Fitting an antibody to the septation protein SpoVG

A surface that mixes charged and greasy side chains poses a double problem: a partner must cover the hydrocarbon while replacing the water it strips from polar groups. The site on SpoVG from Heliobacterium was such a surface, built from loops, strands and a helix. Every gain, loss or tie in binding was assessed computationally, and the structures too were computed rather than measured.

The target sequence was: MMITNVQISQVNLDKIKAIVSITFDDALTVNDIRIIEGPKGKIVEMPRRRPMNDVNKYIAHPLTTQAWQMITDSIMEAYEKSTTEGNQREG

The starting antibody variable domains were: VH: QVQLQQSGAELMKPGASVKISCKATGYTFRKHLMEWVKQRPGHGLEWIGEIDLEAGKANYNEKFKGKATFTADTSSNTAYMQLSSLTSEDSAVYYCARYYVTMPAPFEYWGQGTSVTVSS VL: DIKMTQSPSSMYASLGERVTITCKASQDIDDYLSWFQQKPGKSPKTLIYRADNLADGVPSRFSGSGSGQDYSLTISSLEYEDMGIYYCLQYYSDPYTFGSGTKLEIK

Modelled complex:
Amino acid sequence: MMITNVQISQVNLDKIKAIVSITFDDALTVNDIRIIEGPKGKIVEMPRRRPMNDVNKYIAHPLTTQAWQMITDSIMEAYEKSTTEGNQREG
Amino acid sequence: QVQLQQSGAELMKPGASVKISCKATGYTFRKHLMEWVKQRPGHGLEWIGEIDLEAGKANYNEKFKGKATFTADTSSNTAYMQLSSLTSEDSAVYYCARYYVTMPAPFEYWGQGTSVTVSS
Amino acid sequence: DIKMTQSPSSMYASLGERVTITCKASQDIDDYLSWFQQKPGKSPKTLIYRADNLADGVPSRFSGSGSGQDYSLTISSLEYEDMGIYYCLQYYSDPYTFGSGTKLEIK
């Protein structure tokens, strides 16, 4: 399973820095992933529904450490490129 | 599977220095910090500081500046903490632990601990 | 430095009981709070991160709650293997600081 597209929508609303969509194998897209500013750097938060008892709160989330690493590394690489390219093109 | 293996127990004399190692096995995540923690009976857990294994950049709890020094060897995936000018107050179990910043799970994996005993 | 006030310092509970342990921060820590379990002679084990996220491999009877300055760890139905010392940690601001611990014993 490969990530075939990462779309970054920069929003800069307080601690929320971007809304992200990722596409796997040109076949499945996960929307509403957030990039949030944390105390030690940016955080990738998977889409979640409103709180419910002890039920899994994420609409979609990685099941393995390798999947977490692949997804977060791809998202952060794309985010860094979009921020750098935007700044340099205008400047 | 990620594991953190620390060096063995140390019995030290006052005034000496000791160097504790923490070797990570498994794969390395982007934006990882190695955390160091001191545990003494009656004093609980204290954060000593952290080091970025790739950048080699350290961040210390002010309380431990001058006492602890962090280094890293990225080729062996090993972090080090040196404690200088040992006193009885330095007798403790010392832990390394990993912090994966992007999925903010602090202290996600812990080393087994290294006991340091400073005699008399 | 942010002070973490953890209570109770110790407690006894029966198997199957609901157990709640609390931590209060001296300032708002924006949910940057984790809970750890430590058994005798062992390293701490992460239970909860970011206040209410269950760490991988942790039983679903553990849950975290709270916001701002006030946080809780709940064990919905106590099991024998849950004996140990529980710590909270704030990681919002340097230096990171731990609660003093709660020793949980089973009758």
């Amino acid at each position: 399973m490969m990530i075939t597209n990462v779309q970054i929508s920069q929003v800069n609303l307080d601690k929320i820095k971007a809304i992200v969509s990722i596409t796997f194998d040109d076949a499945l897209t996960v929307n509403d992933i957030r990039i949030i500013e944390g105390p030690k750097g940016k955080i990738v938060e998977m889409p979640r529904r409103r709180p419910m008892n002890d039920v899994n709160k994420y609409i979609a989330h990685p099941l393995t450490t390798q999947a977490w690493q692949m997804i977060t590394d791809s998202i952060m690489e794309a985010y860094e490129k979009s921020t750098t390219e935007g700044n340099q093109r205008e400047g | 599977q990620v594991q953190l293996q620390q060096s063995g127990a140390e019995l030290m004399k006052p005034g000496a220095s000791v160097k504790i190692s923490c070797k990570a096995t498994g794969y390395t995540f982007r934006k990882h910090l190695m955390e160091w923690v001191k545990q003494r009976p009656g004093h609980g857990l204290e954060w000593i500081g952290e080091i970025d294994l790739e950048a080699g950049k350290a961040n210390y709890n002010e309380k431990f500046k001058g006492k602890a020094t962090f280094t890293a060897d990225t080729s062996s995936n090993t972090a080090y903490m040196q404690l200088s000018s040992l006193t009885s107050e330095d007798s403790a179990v010392y832990y390394c632990a990993r912090y994966y910043v992007t999925m903010p799970a602090p202290f996600e994996y812990w080393g087994q601990g290294t006991s340091v005993t400073v005699s008399s | 430095d942010i002070k973490m006030t953890q209570s109770p310092s110790s407690m006894y509970a029966s198997l199957g009981e609901r157990v709640t342990i609390t931590c209060k921060a001296s300032q708002d820590i924006d949910d940057y709070l984790s809970w750890f379990q430590q058994k005798p002679g062992k390293s701490p084990k992460t239970l909860i991160y970011r206040a209410d996220n269950l760490a991988d491999g942790v039983p679903s009877r553990f849950s975290g709650s709270g916001s701002g300055q006030d946080y809780s760890l709940t064990i919905s139905s106590l099991e024998y293997e849950d004996m140990g010392i529980y710590y909270c940690l704030q990681y919002y601001s340097d230096p990171y600081t731990f609660g003093s611990g709660t020793k949980l014993e089973i009758k």

Residues were numbered sequentially along each chain, without an antibody numbering scheme. The antibody's heavy-chain CDR3 loop lay against the target's strands and helix, and both chains surrounded target Lys40. Each candidate was made from, and compared with, the best so far, called the working design.

The first candidate swapped heavy-chain Thr102 to Tyr and Pro104 to Gly, both in CDR3, and was expected to enhance affinity. Tyr102 kept the backbone hydrogen bond to target Val44 and the contact with target Met76, while Gly104 largely gave up proline's contact with target Ile43. A broad ring may have suited methionine, or glycine may have relaxed the loop. Neither was tested alone, and both entered the working design.

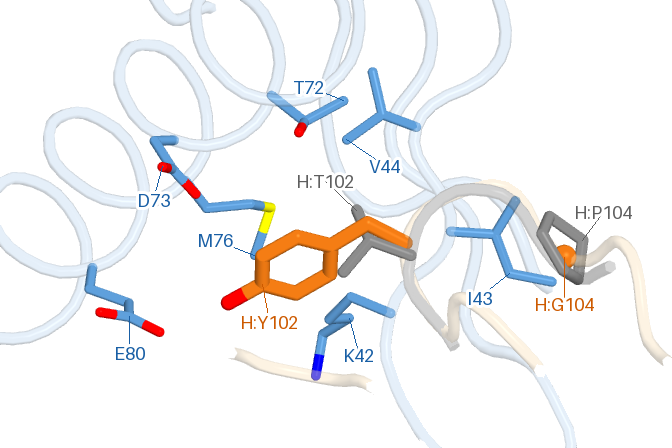
Heavy-chain Thr102 to Tyr and Pro104 to Gly near target Ile43, Val44 and Met76, with old side chains gray, new ones orange and target residues blue. Throughout, dashed lines are the polar contacts of just the one model drawn; the text goes by what most predictions agree on, which may be fewer bonds.

Swapping light-chain Asp30 to Leu and Tyr96 to Leu was predicted to be harmless. The former removed a CDR1 salt bridge to target Lys15, and the latter a CDR3 contact with target Lys40. Neither interaction seemed essential, but without a gain the swaps were set aside.

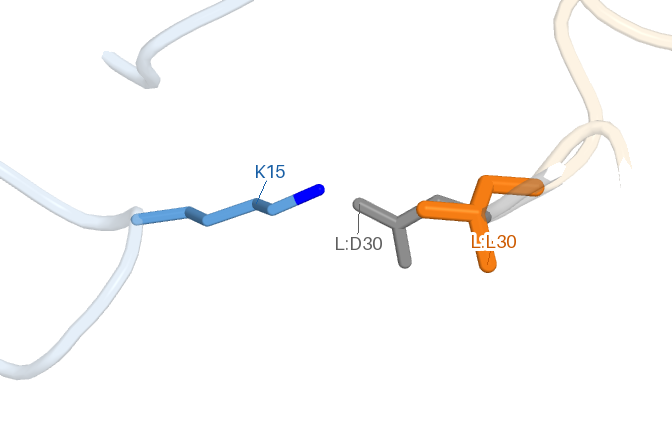
Light-chain Asp30 to Leu beside target Lys15.

Heavy-chain Tyr99 to Gln with Tyr109 to Ser left the ranking about level. These CDR3 rings had rested against target Lys40 and brushed target Thr65, respectively, and their smaller replacements did less. Heavy-chain Phe29 picked up Thr65, perhaps in compensation. Both tyrosines stayed.

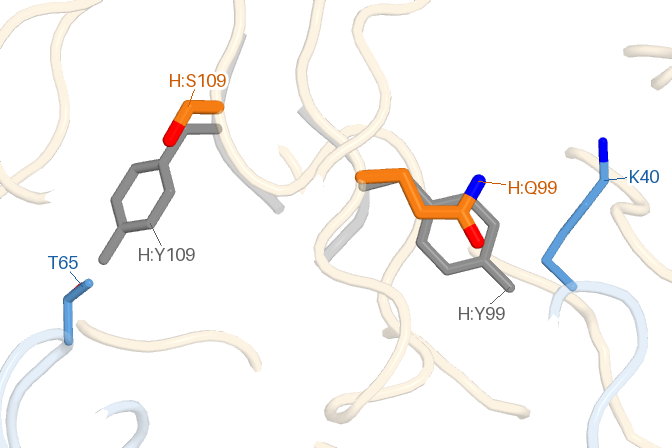
Heavy-chain Tyr99 to Gln and Tyr109 to Ser, with target Lys40 and Thr65.

Light-chain Tyr96 to Phe was expected to preserve affinity. Either ring lay against target Lys40, so the hydroxyl appeared dispensable. The working design was unchanged.

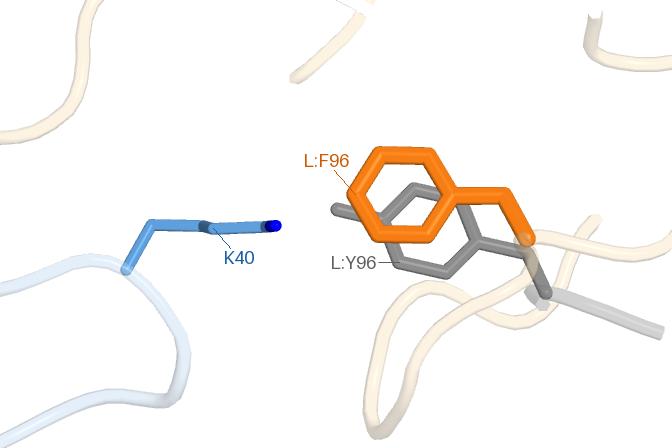
Light-chain Tyr96 to Phe next to target Lys40.

A candidate combining heavy-chain Tyr27 to Leu with light-chain Arg50 to Lys ranked about the same. Position 27, in CDR1, only grazed target Gln69 either way. In CDR2, lysine kept arginine's positive charge and its salt bridge to target Glu45, a likely reason for the tie. Neither swap was retained.

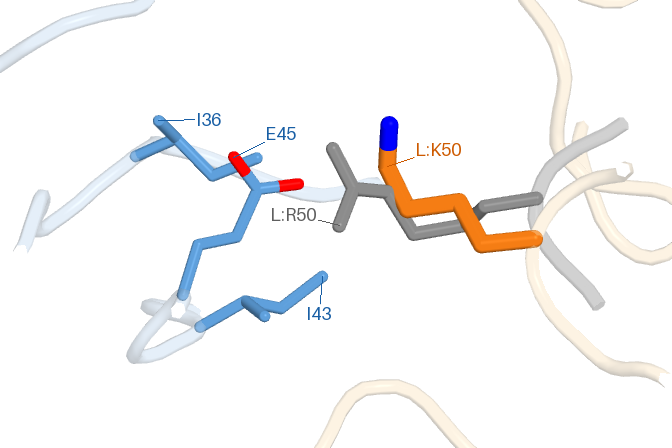
Light-chain Arg50 to Lys near target Ile36, Ile43 and Glu45.

Heavy-chain Tyr100 to Asp, together with light-chain Asp30 to Leu, was predicted to be very harmful. Heavy-chain CDR3 lost its hydrogen bond to target Thr72, and the bridge to target Lys15 disappeared again. Since Leu30 had been tolerated in another pairing, suspicion fell on Asp100, whose charge may have been unwelcome near target Asp73. The pair was discarded.

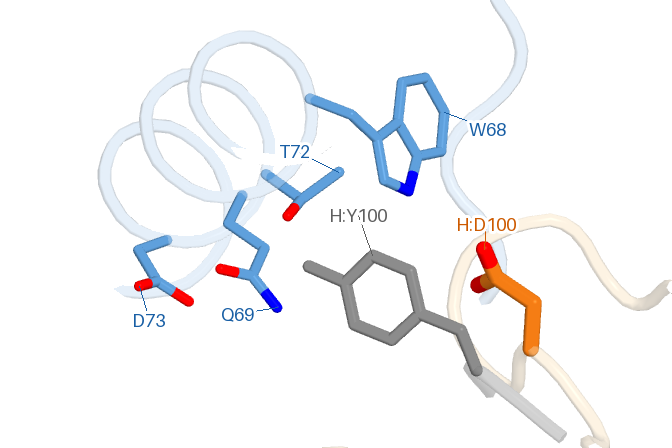
Heavy-chain Tyr100 to Asp beside target Trp68, Gln69, Thr72 and Asp73.

With light-chain Tyr96 to Glu, predicted affinity hardly moved, and the swap was not kept. A salt bridge to target Lys40 replaced the ring contact. That lysine already paired with heavy-chain Glu50 and light-chain Asp94, so another acid may have offered little beyond the cost of shedding its water.

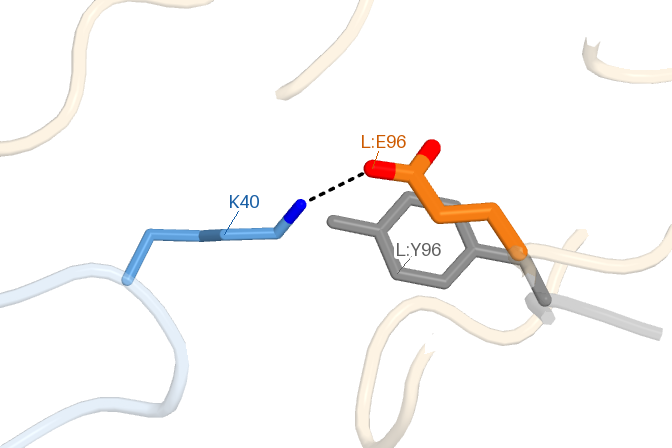
Light-chain Tyr96 to Glu with target Lys40.

Heavy-chain Thr28 to His plus Gly104 to Phe ranked far worse. His28 lost threonine's faint CDR1 contact with target Gln69. Phe104 reached target Ile43, but light-chain Tyr32 lost its own hold there. The new ring may have crowded the junction between the chains, although the histidine could not be cleared of blame. Both were dropped.

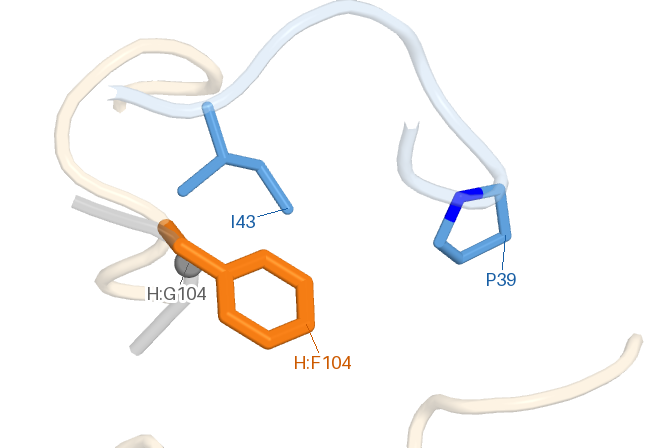
Heavy-chain Gly104 to Phe near target Pro39 and Ile43.

Heavy-chain Tyr102 to Met was predicted to be harmless. Methionine kept the backbone bond to target Val44 and nestled against target Thr72 as well as Met76. An aromatic ring was apparently not required, though Tyr102 remained in the working design.

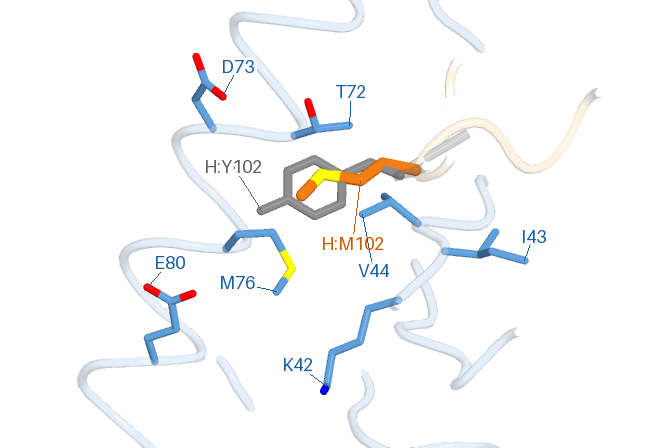
Heavy-chain Tyr102 to Met among target Val44, Thr72 and Met76.

Heavy-chain Met103 to Arg and light-chain Tyr92 to Asp, both in CDR3 loops, were together predicted to be helpful. Arginine lay against target Trp68 as methionine had, while position 92 still only skimmed target Pro39. Arginine can attract an aromatic face through a cation–π interaction, and aspartate might have suited the lysine-bearing target loop, but the contacts established neither explanation. Both were carried forward.

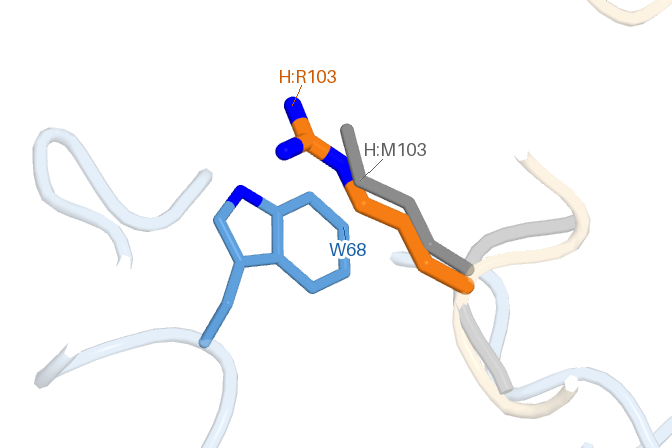
Heavy-chain Met103 to Arg beside target Trp68.

On this new background, light-chain Tyr96 to Phe again ranked about level. The ring still met target Lys40, and heavy-chain Glu50 settled against that lysine too, without evident benefit. The swap was passed over.

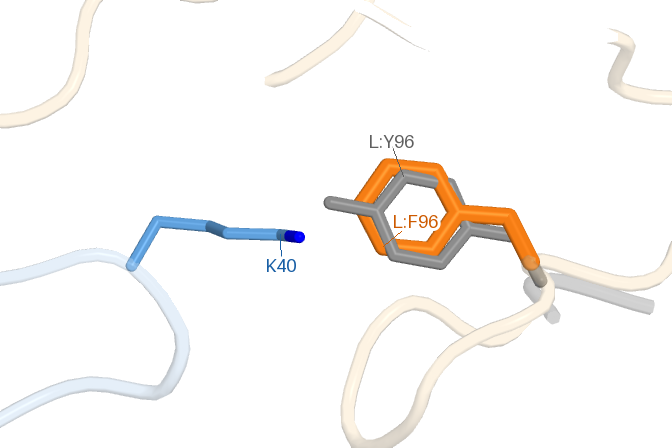
Light-chain Tyr96 to Phe alongside target Lys40.

Heavy-chain Val101 to Phe was expected to reduce affinity. Valine, in CDR3, had fitted against target Lys40 and Gly41, whereas phenylalanine kept only the lysine. Heavy-chain Arg30 also lost its salt bridge to target Glu80. The ring was probably too bulky to sit so close to the target backbone, and valine stayed.

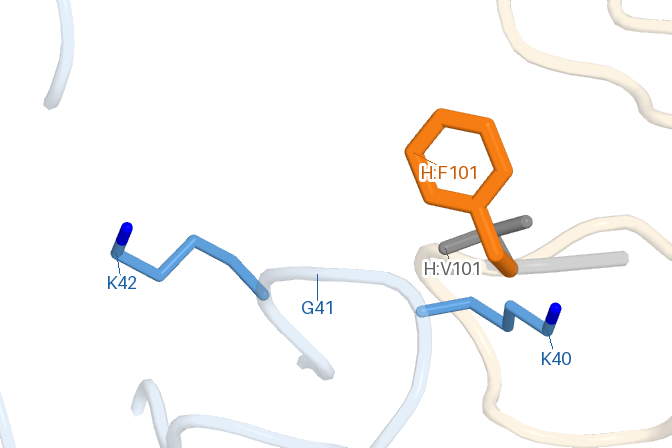
Heavy-chain Val101 to Phe with target Lys40, Gly41 and Lys42.

Swapping heavy-chain Glu50 to Phe and light-chain Tyr91 to Lys was predicted to reduce affinity sharply. A CDR2 salt bridge to target Lys40 became a nonpolar contact, and heavy-chain Leu33 and Val101 lost touch with that lysine. Position 91, in CDR3, remained at the fringe of target Pro39. Removing an acid and adding a base plausibly both suited this positive loop poorly, though their shares were unresolved. The candidate was abandoned.

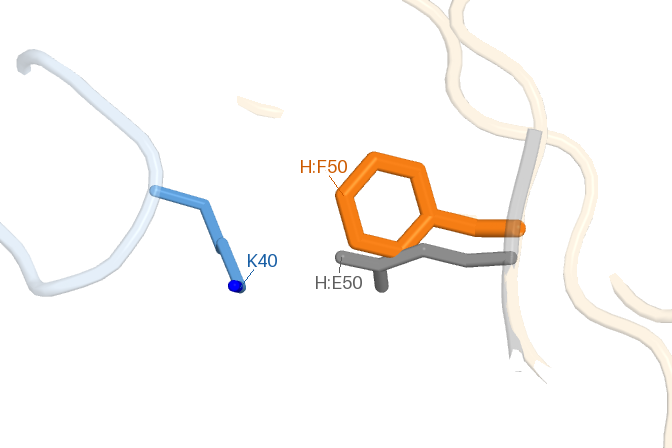
Heavy-chain Glu50 to Phe beside target Lys40.

The candidate with heavy-chain Arg103 to Ser and light-chain Asp94 to Gly ranked much worse. Serine scarcely reached target Trp68, and glycine removed a CDR3 salt bridge to target Lys40. Either loss, or both, could have been responsible, and neither swap was kept.

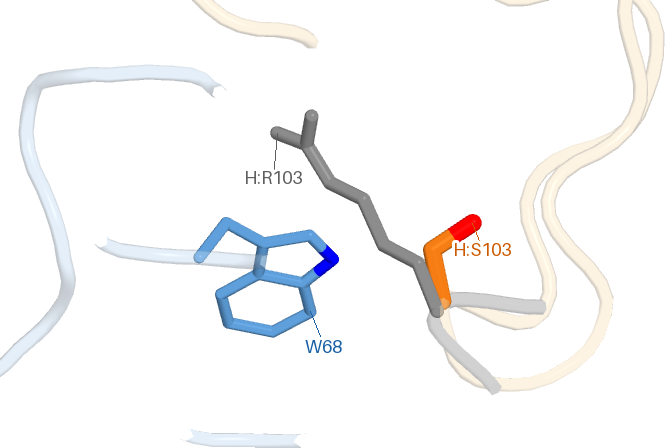
Heavy-chain Arg103 to Ser near target Trp68.

Heavy-chain Arg103 to Leu, made alone, was predicted to be harmful. Leucine still touched target Trp68, although heavy-chain Tyr102 slipped away from target Thr72. Merely covering the tryptophan seemed insufficient, which suggested that arginine's charge or reach mattered. Arg103 was retained.

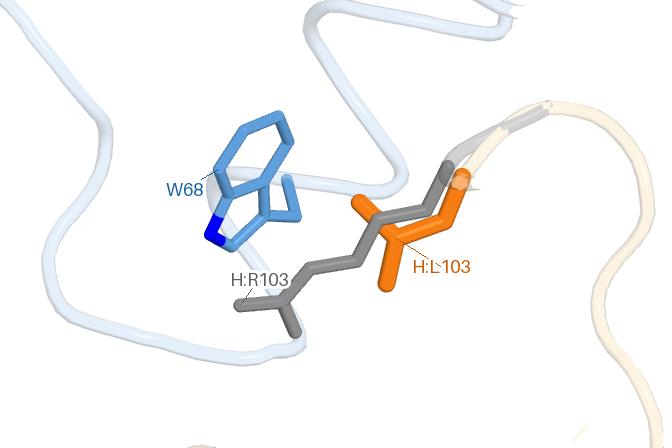
Heavy-chain Arg103 to Leu with target Trp68.

Heavy-chain Arg98 to Ala with Tyr100 to Asn was expected to leave affinity much as it was. Alanine lost weak CDR3 contacts with target Thr65 and Gln69, and asparagine lost tyrosine's contact with Gln69 and hydrogen bond to Thr72. The contacts did not explain this tolerance. It hinted that aspartate's charge, more than the missing ring, had caused the earlier setback, though the accompanying swaps differed. The working design stood.

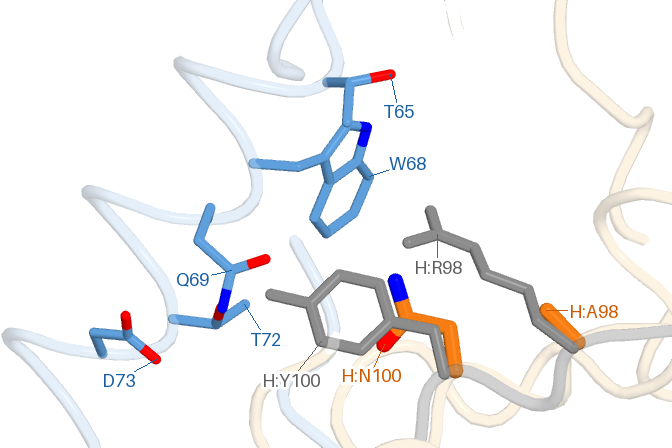
Heavy-chain Arg98 to Ala and Tyr100 to Asn near target Thr65, Gln69 and Thr72.

Light-chain Tyr96 to Ile ranked better and joined the working design. Isoleucine gave up the contact with target Lys40 and made no lasting new one, so the contacts left the gain unexplained. Leucine had lost the same contact without benefit in an earlier pairing, so simply removing the ring was not an evident cause.

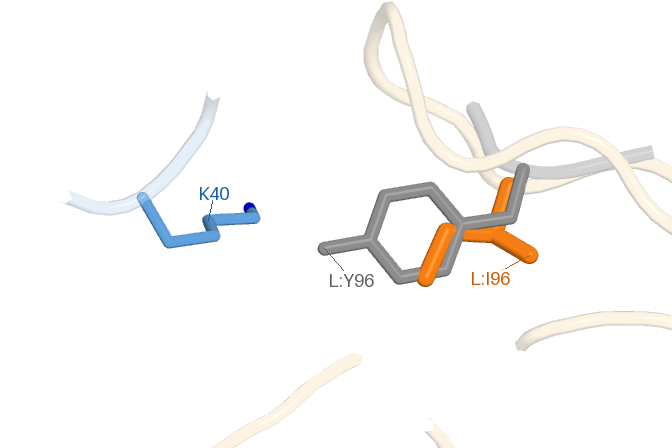
Light-chain Tyr96 to Ile beside target Lys40.

That candidate was the best overall, ranking far above the start with a confidently modelled interface. It carried heavy-chain Tyr102, Arg103 and Gly104 and light-chain Asp92 and Ile96.

Its sequence was: VH: QVQLQQSGAELMKPGASVKISCKATGYTFRKHLMEWVKQRPGHGLEWIGEIDLEAGKANYNEKFKGKATFTADTSSNTAYMQLSSLTSEDSAVYYCARYYVYRGAPFEYWGQGTSVTVSS VL: DIKMTQSPSSMYASLGERVTITCKASQDIDDYLSWFQQKPGKSPKTLIYRADNLADGVPSRFSGSGSGQDYSLTISSLEYEDMGIYYCLQYDSDPITFGSGTKLEIK

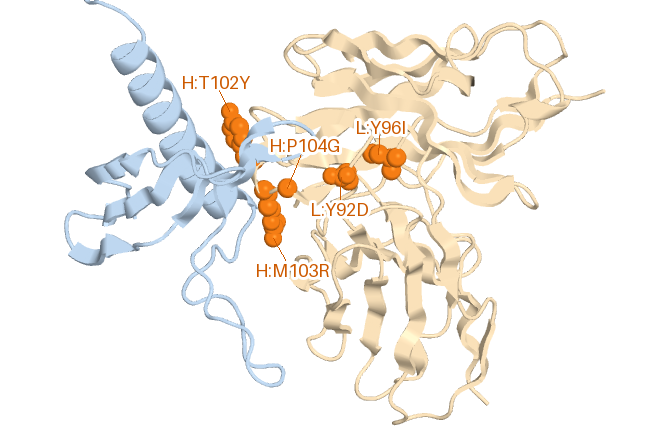
The whole final complex, with the target pale blue, the antibody pale orange and side chains that differ from the start as orange spheres.

For this target, the predictions favored surrounding Lys40 with acids at heavy-chain 50 and light-chain 94, with a compact valine at heavy-chain 101 against target Gly41. They favored tyrosine or methionine at heavy-chain 102, covering target Met76 while the backbone bonded to Val44, and arginine at heavy-chain 103 against target Trp68. Light-chain 96 accepted varied chemistry but did best with isoleucine, and the rim appeared forgiving, with either base serving at light-chain 50 opposite target Glu45. The predictions disfavored bulk at heavy-chain 101 and leucine at 103. Less certainly, because the evidence came from paired swaps, they argued against a large ring at heavy-chain 104, an acid at heavy-chain 100, and any loss of negative charge around target Lys40.